Scientist: This site mixes exposed tyrosines and prolines with many arginines and lysines, so a binder must cover nonpolar surface while accommodating positive charge. The target is a PadR N-terminal domain-containing transcription regulator from Bacillales.

Its sequence is: MSIQIVILGLLKEKEYHPYEMKKVILEHKWDQLFPVTDGNLYHAIRKLEKHKWIQAEKQEQVNNRPNRTVYQITDEGKHQLSEEIIEVFKKRMPEPRSLYPALLFIESPEIPAASEHIKAWISELKAESELQHDYQSVIPNLIQEHYKGLNEFYMNWFMKILQALEEKK

Our 86-residue starting minibinder is: GVEDFSPIEMKLYRSFQRYLARVLEIAKNMDLDAAPEEAREAYDKIMRFAEDEKKDGDVDIDFIDAMMTLIFDFLELVGDDDDDDD

Modelled complex:
């Protein structure tokens, strides 16, 4: 899922062999931000090609070795990338780290729709923070404290994201 | 060669070895004569290149990258797309 945005985003900038894409991901430490394995990388590339969102360049056989495939993004792939970025913010996944690939590759065309979804999400987090209960017990109250702290952190984080997107516009 | 691989390259090499072994296991447990023709052709291609590389005696990252692409082409054709974490 999120690896597809990374592949399409990289290929929007230039053509790559699959291993070159892995090298970029590892050099930027993106594998520490979201899950990337060799299996999901090569699998996702195959699926994107099957959908014709990326395409292989013509290959010439050199000696009896398999040819490395160079991929490039298609016009359909550029459209799909934009749609997937916006959809990530629309879905409002319970774990905000699922936003990382979309945030890394968002550009001006996606910002208005993504910002509207982020603003709506902040409003939901504010409403949730106003709900408070005394459970008359230590552990349940600590759980509530942790949950409320996470909501406040994410609200502040999303507000910083909105400011950054506004400046990138 | 493998002896010169960085830790990152060695990780890809170990993944390649694992997926190649999976291809071999599928071929042992599946009647490839009953499989789609494309799956048999993909399998034969993988094995031909793997055998040719043994004769030439050198595995590099370019070879592994290309082979991983062929392996996942085969795995999709036979309906096996499980992914192992590293």
């Amino acid at each position: 899922m999120s690896i597809q945005i990374v592949i399409l985003g990289l290929l929007k900038e230039k053509e790559y062999h699959p291993y070159e894409m892995k090298k970029v991901i590892l050099e930027h430490k993106w594998d520490q931000l979201f899950p990337v394995t060799d299996g999901n990388l090569y699998h996702a590339i195959r699926k994107l090609e099957k959908h014709k969102w990326i395409q292989a360049e013509k290959q010439e056989q050199v000696n009896n070795r398999p040819n490395r495939t160079v991929y490039q993004i298609t016009d359909e792939g550029k459209h799909q990338l934009s749609e997937e970025i916006i959809e990530v913010f629309k879905k409002r996944m319970p774990e905000p780290r699922s936003l990382y690939p979309a945030l890394l590759f968002i550009e001006s065309p996606e910002i208005p729709a993504a910002s509207e979804h982020i603003k709506a999400w902040i409003s939901e987090l504010k409403a949730e923070s106003e709900l408070q209960h005394d459970y008359q017990s230590v552990i349940p109250n600590l759980i509530q404290e942790h949950y409320k702290g996470l909501n406040e952190f994410y609200m502040n984080w999303f507000m910083k994201i909105l400011q950054a997107l506004e400046e990138k516009k | 060669g493998v002896e010169d691989f960085s830790p990152i390259e060695m990780k890809l090499y170990r993944s390649f070895q694992r997926y190649l072994a999976r291809v071999l296991e599928i071929a042992k447990n599946m009647d490839l004569d009953a499989a789609p023709e494309e799956a048999r052709e993909a399998y034969d291609k993988i094995m031909r290149f793997a055998e040719d590389e043994k004769k030439d005696g050198d595995v590099d990252i370019d070879f592994i990258d290309a082979m991983m692409t062929l392996i996942f082409d085969f795995l999709e054709l036979v309906g096996d797309d499980d992914d192992d974490d590293d």

How do they meet?

Colleague: Mostly through binder helix 3, which lies against target Tyr19, Tyr42, Arg46 and the loop from Asn64 to Arg68. Helices 1 and 2 add contacts. All structures and binding changes here are computed, not measured. Each mutant is compared with the reference, the best design so far.

Scientist: What does Phe72Arg do, in binder helix 3?

Colleague: It ranks lower. Phenylalanine rests against target Gly39, Tyr42 and His43, while the mutant has no reliable modelled placement. A flexible cation is probably a poor substitute for a flat ring there.

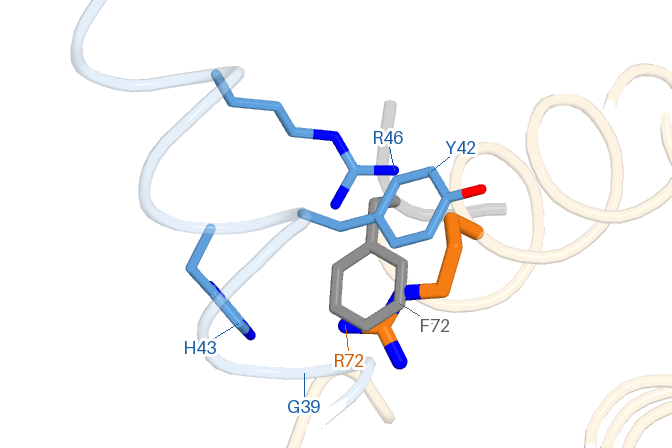
Phe72Arg near target Gly39, Tyr42, His43 and Arg46, with the old side chain gray, the new one orange and target residues blue. In every panel, a dashed line is a polar contact in that particular model; the text follows the consensus of the predictions, so the two can differ.

Scientist: And Phe63Arg, earlier in that helix?

Colleague: Predicted affinity decreases sharply. The original ring lies against target Arg65 and Pro66. The mutant's position is uncertain, but losing that packing and bringing positive charge toward Arg65 could both hurt.

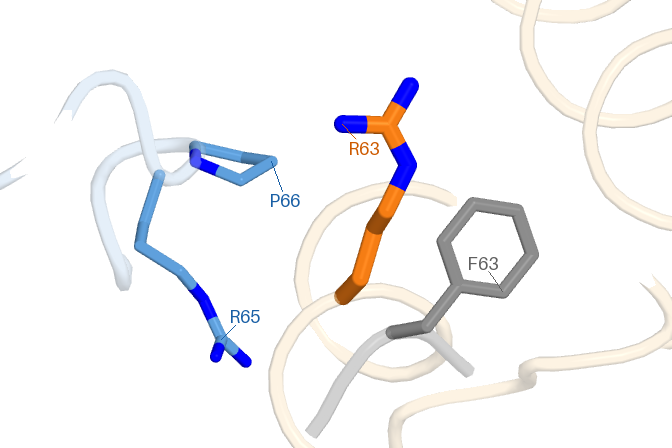
Phe63Arg beside target Arg65 and Pro66.

Scientist: Suppose we combine Phe49Tyr, Glu53Lys, Asp65Leu and Asp86Asn.

Colleague: That mutant is a far poorer predicted binder, with no dependable docking. In the reference, binder Glu53 pairs with target Arg65, while binder Asp65 pairs with target Arg68 and hydrogen-bonds to Tyr42 and the Tyr19 backbone. Lysine and leucine cannot reproduce that chemistry. Replacing binder Asp86 removes a like charge near target Asp38, but the individual effects cannot be separated.

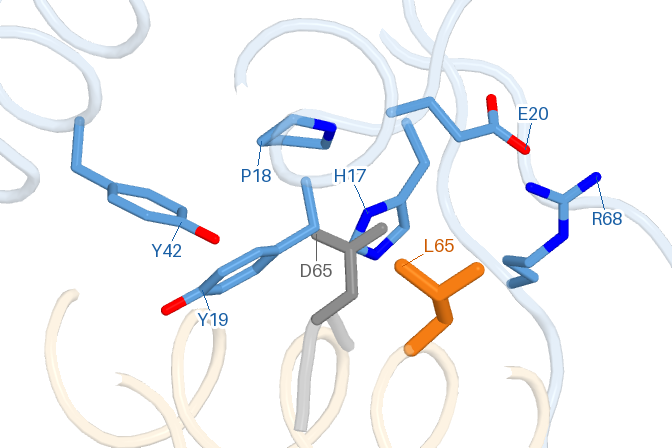
Asp65Leu among target His17, Pro18, Tyr19, Glu20, Tyr42 and Arg68.

Scientist: What about Phe49Tyr with Glu53Gly, both in helix 2?

Colleague: It ranks about level. Tyrosine keeps the packing on target Asn64, Arg65 and Pro66 and adds a hydrogen bond to Gln61. Glycine gives up the salt bridge to Arg65, but binder Asp58 now engages that arginine, perhaps compensating.

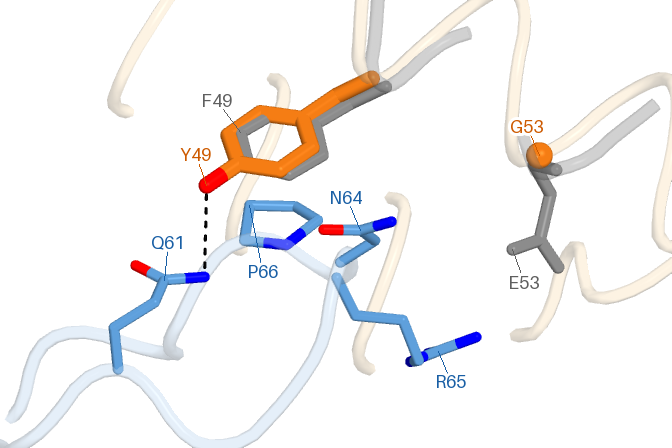
Phe49Tyr and Glu53Gly with target Gln61, Asn64, Arg65 and Pro66.

Scientist: How does the larger ring of Phe49Trp fare?

Colleague: It is predicted to bind worse. Tryptophan retains target Pro66 but loses Asn64 and Arg65, suggesting that it fits this loop less well. The salt bridge from binder Asp65 to target Arg68 also disappears.

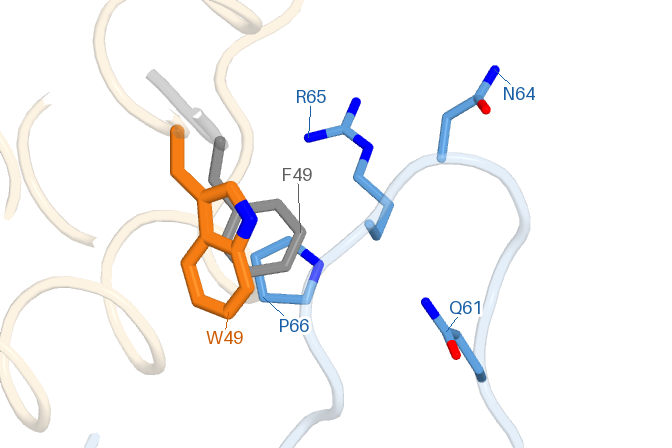
Phe49Trp near target Gln61, Asn64, Arg65 and Pro66.

Scientist: And Asp52Tyr, a turn further along?

Colleague: Predicted affinity hardly changes. Aspartate only grazes target Asn64, whereas tyrosine packs against it. Meanwhile binder Asp65 and Ala66 lose their contacts with target Arg68. The gain and losses may offset each other, or none may matter much.

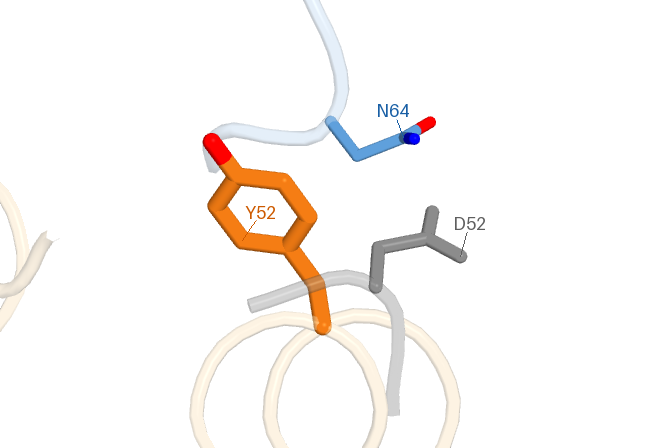
Asp52Tyr next to target Asn64.

Scientist: What happens with Asp52Ser plus Ala66Leu?

Colleague: The pair ranks lower. Serine makes no lasting contact. In helix 3, alanine touches target Pro66 and Arg68, but leucine keeps only Pro66. Binder Phe63 and Met67 lose that proline, and binder Asp65 loses its salt bridge. I suspect the bulkier leucine pushes the loop away, though it is not tested alone.

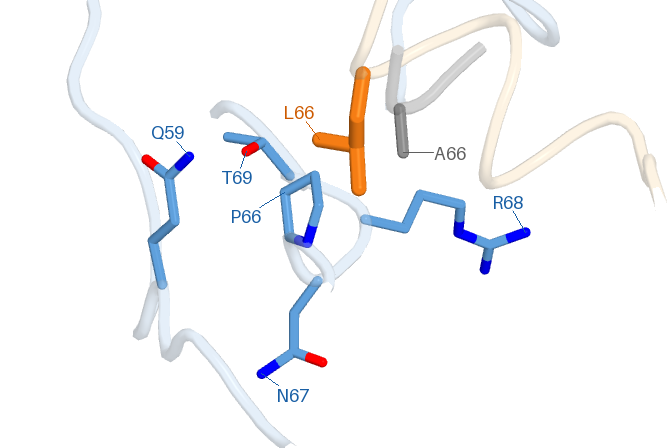
Ala66Leu with target Gln59, Pro66, Asn67, Arg68 and Thr69.

Scientist: What about Asp83Val, in the binder's acidic tail?

Colleague: This is a better predicted binder and becomes the reference. Aspartate has no stable partner, while valine settles against target Gly39 and His43. Binder Glu76 also gains packing on target Lys50. A small nonpolar side chain is easier to bury than a carboxylate, which may help the tail rest there.

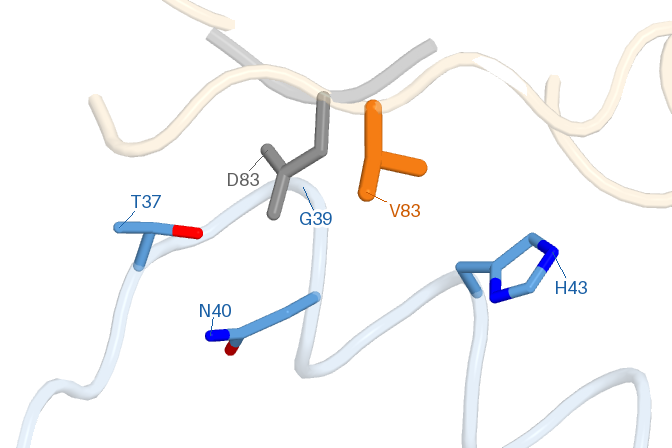
Asp83Val near target Thr37, Gly39, Asn40 and His43.

Scientist: With Val83 in place, what does Phe49Tyr do alone?

Colleague: The ranking is essentially unchanged, so we keep phenylalanine. Either ring covers target Asn64, Arg65 and Pro66, and the hydroxyl shows no hydrogen bond this time.

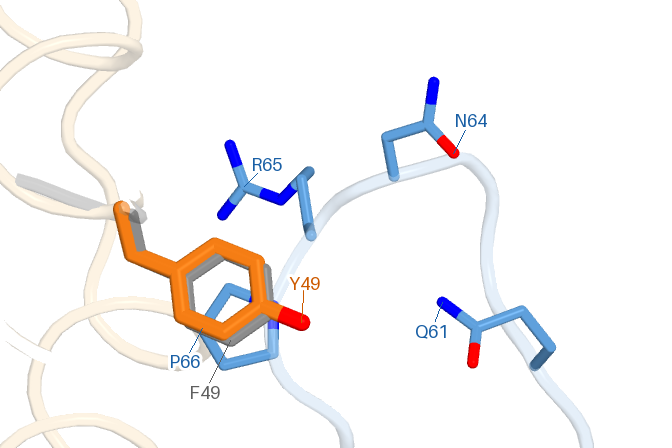
Phe49Tyr alongside target Gln61, Asn64, Arg65 and Pro66.

Scientist: And Phe72Val?

Colleague: Predicted affinity decreases. Valine still touches target Tyr42 and His43 but loses Gly39. Binder Glu76 also lets go of target Lys50, and binder Phe63 of target Arg65. Being nonpolar seems insufficient here without the ring's breadth.

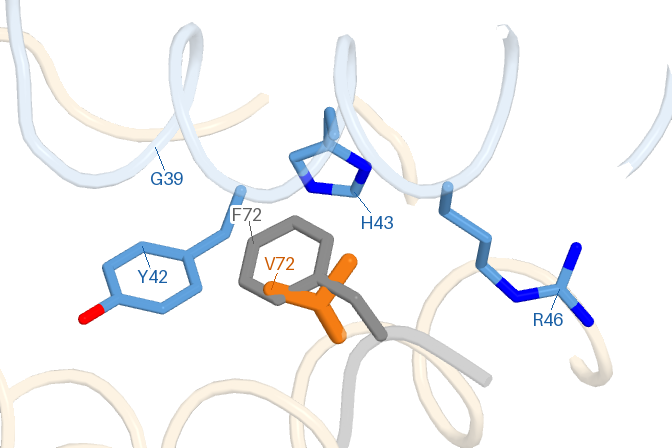
Phe72Val facing target Gly39, Tyr42, His43 and Arg46.

Scientist: How about Arg48Lys in helix 2?

Colleague: It is predicted to bind about equally well. The charge is conserved, and neither side chain has a consistent contact with the target.

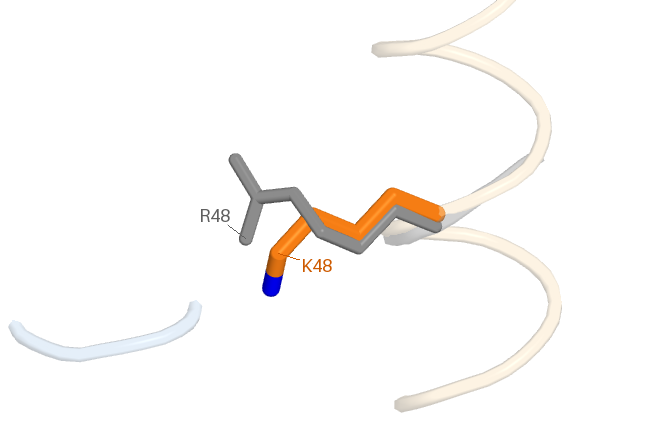
Arg48Lys, with no target residue close enough to draw.

Scientist: What if Phe49Tyr comes with Glu76Asp, in helix 3?

Colleague: That ranks higher, and both substitutions enter the reference. Tyrosine packs as phenylalanine does. Glutamate touches target Arg46 and Lys50 but forms a salt bridge only with Lys50, whereas the shorter aspartate pairs with both. Since Phe49Tyr alone is neutral on the same background, the gain probably comes from this better-placed charge.

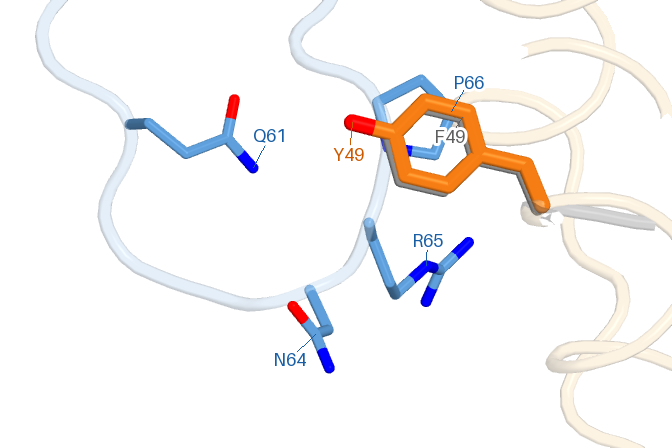
Phe49Tyr against target Gln61, Asn64, Arg65 and Pro66.

Scientist: What does Asp52Glu do?

Colleague: It leaves predicted affinity about where it is. The longer acid still only brushes target Asn64, so the interface changes little.

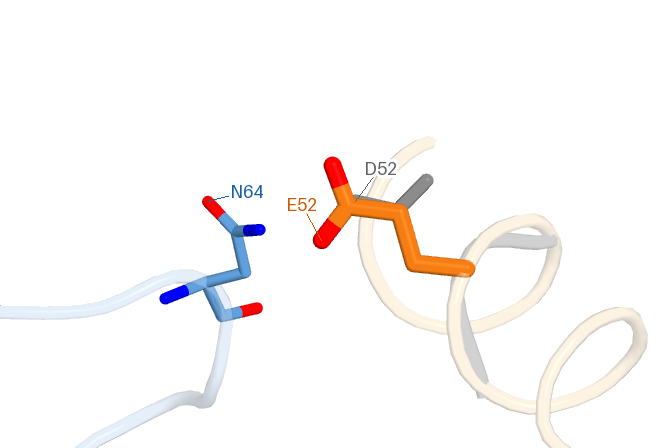
Asp52Glu beside target Asn64.

Scientist: And Tyr49Met together with Ala66Leu?

Colleague: The mutant is a poorer predicted binder. Methionine keeps target Pro66 but loses the ring's contacts with Asn64 and Arg65. Leucine again loses target Arg68, and binder Phe63 and Met67 again come off Pro66. That repetition supports crowding by leucine, though either substitution could contribute.

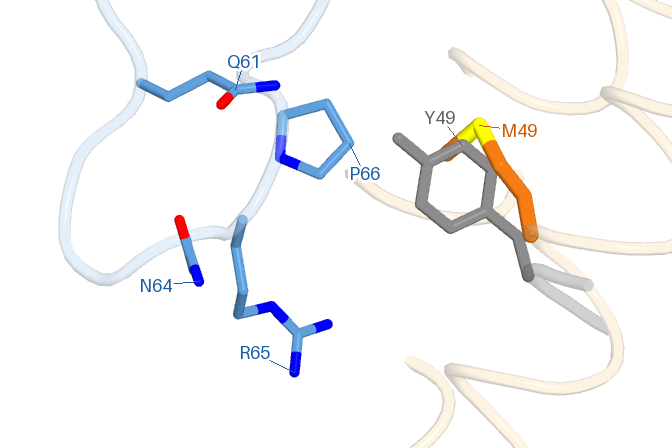
Tyr49Met near target Gln61, Asn64, Arg65 and Pro66.

Scientist: How does Phe72Val fare on the current reference?

Colleague: It ranks lower here too. Valine touches target Tyr42, His43 and now Arg46, but again misses Gly39. Binder Val83 also loses target Gly39 and His43, so the ring may help support the tail.

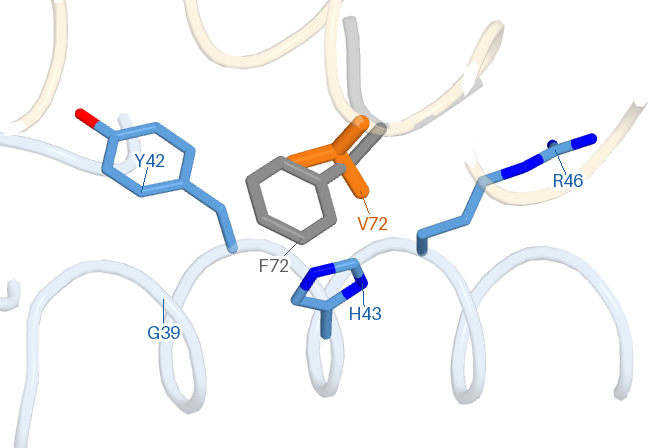
Phe72Val with target Gly39, Tyr42, His43 and Arg46.

Scientist: In binder helix 1, what about Leu12Gln and Tyr19Phe?

Colleague: Together they are predicted to bind worse. Leucine packs against target Tyr19, Asp38 and Tyr42. Glutamine keeps only the Tyr19 packing and hydrogen-bonds to Lys22 and Tyr42. Either ring at binder position 19 touches target Gly39. Elsewhere, binder Asp58 loses target Arg65, and binder Asp65 loses target Pro18. The new hydrogen bonds may not repay the lost nonpolar cover, but the substitutions are not separated.

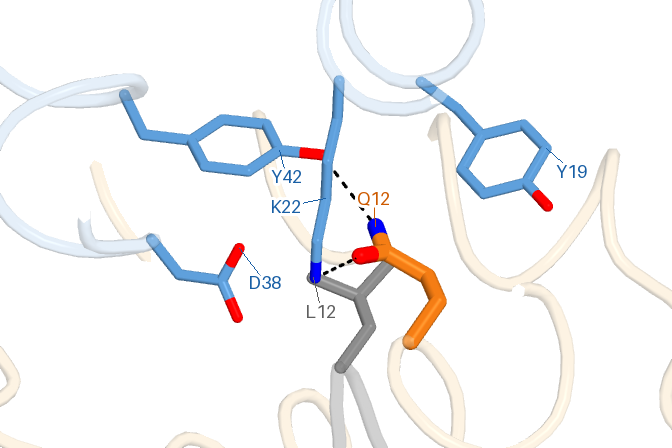
Leu12Gln among target Tyr19, Lys22, Asp38 and Tyr42.

Scientist: What comes of Asp4Asn, Ile8Asp, Thr69Met and Asp73Lys together?

Colleague: Predicted affinity increases, and all four are carried forward. In helix 3, binder Thr69 only skims the target, while methionine packs against target Pro18, Tyr42, Ile45, Arg46 and Tyr71. Binder Lys73 touches Arg46 but gives up aspartate's salt bridge. In helix 1, Asp8 keeps target Leu26 but loses target Tyr19, which binder Glu9 now touches. Position 4 stays clear of the target. Methionine filling a largely nonpolar pocket is the most plausible explanation, though no mutant isolates it.

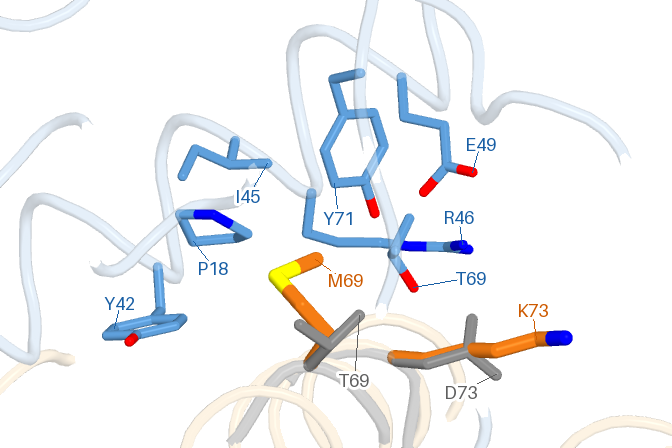
Thr69Met and Asp73Lys with target Pro18, Tyr42, Ile45, Arg46, Glu49, Thr69 and Tyr71.

Scientist: Which design is best overall?

Colleague: That one, carrying Asp4Asn, Ile8Asp, Phe49Tyr, Thr69Met, Asp73Lys, Glu76Asp and Asp83Val. It ranks far higher than the start, and its interface is predicted with confidence.

Its sequence is: GVENFSPDEMKLYRSFQRYLARVLEIAKNMDLDAAPEEAREAYDKIMRYAEDEKKDGDVDIDFIDAMMMLIFKFLDLVGDDDVDDD

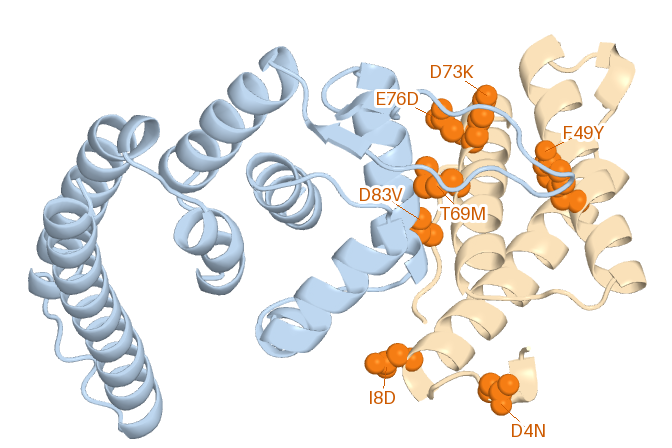
The final complex, with the target pale blue, the binder pale orange and side chains that differ from the start as orange spheres.

Scientist: So what does this target want from a binder?

Colleague: The predictions favor closely fitted nonpolar side chains, with acids placed beside them. Binder Phe72 covers target Gly39, Tyr42 and His43, and a small hydrophobe such as Val83 extends that cover. The target's Arg65 and Pro66 favor Phe63, with phenylalanine or tyrosine at binder position 49. With less certainty, the predictions support methionine at 69, leucine at 12 and a small residue at 66.

Among polar groups, they favor aspartate at binder position 76, which in the final model pairs with target Arg46, Lys47 and Lys50. Binder Asp65 is worth retaining for its hydrogen bonds to target Tyr42 and the Tyr19 backbone, although it is never changed alone. Binder positions 48 and 52 tolerate the single substitutions tried. The predictions argue against arginine at 63 or 72, valine at 72, tryptophan at 49 and, probably, added bulk at 66.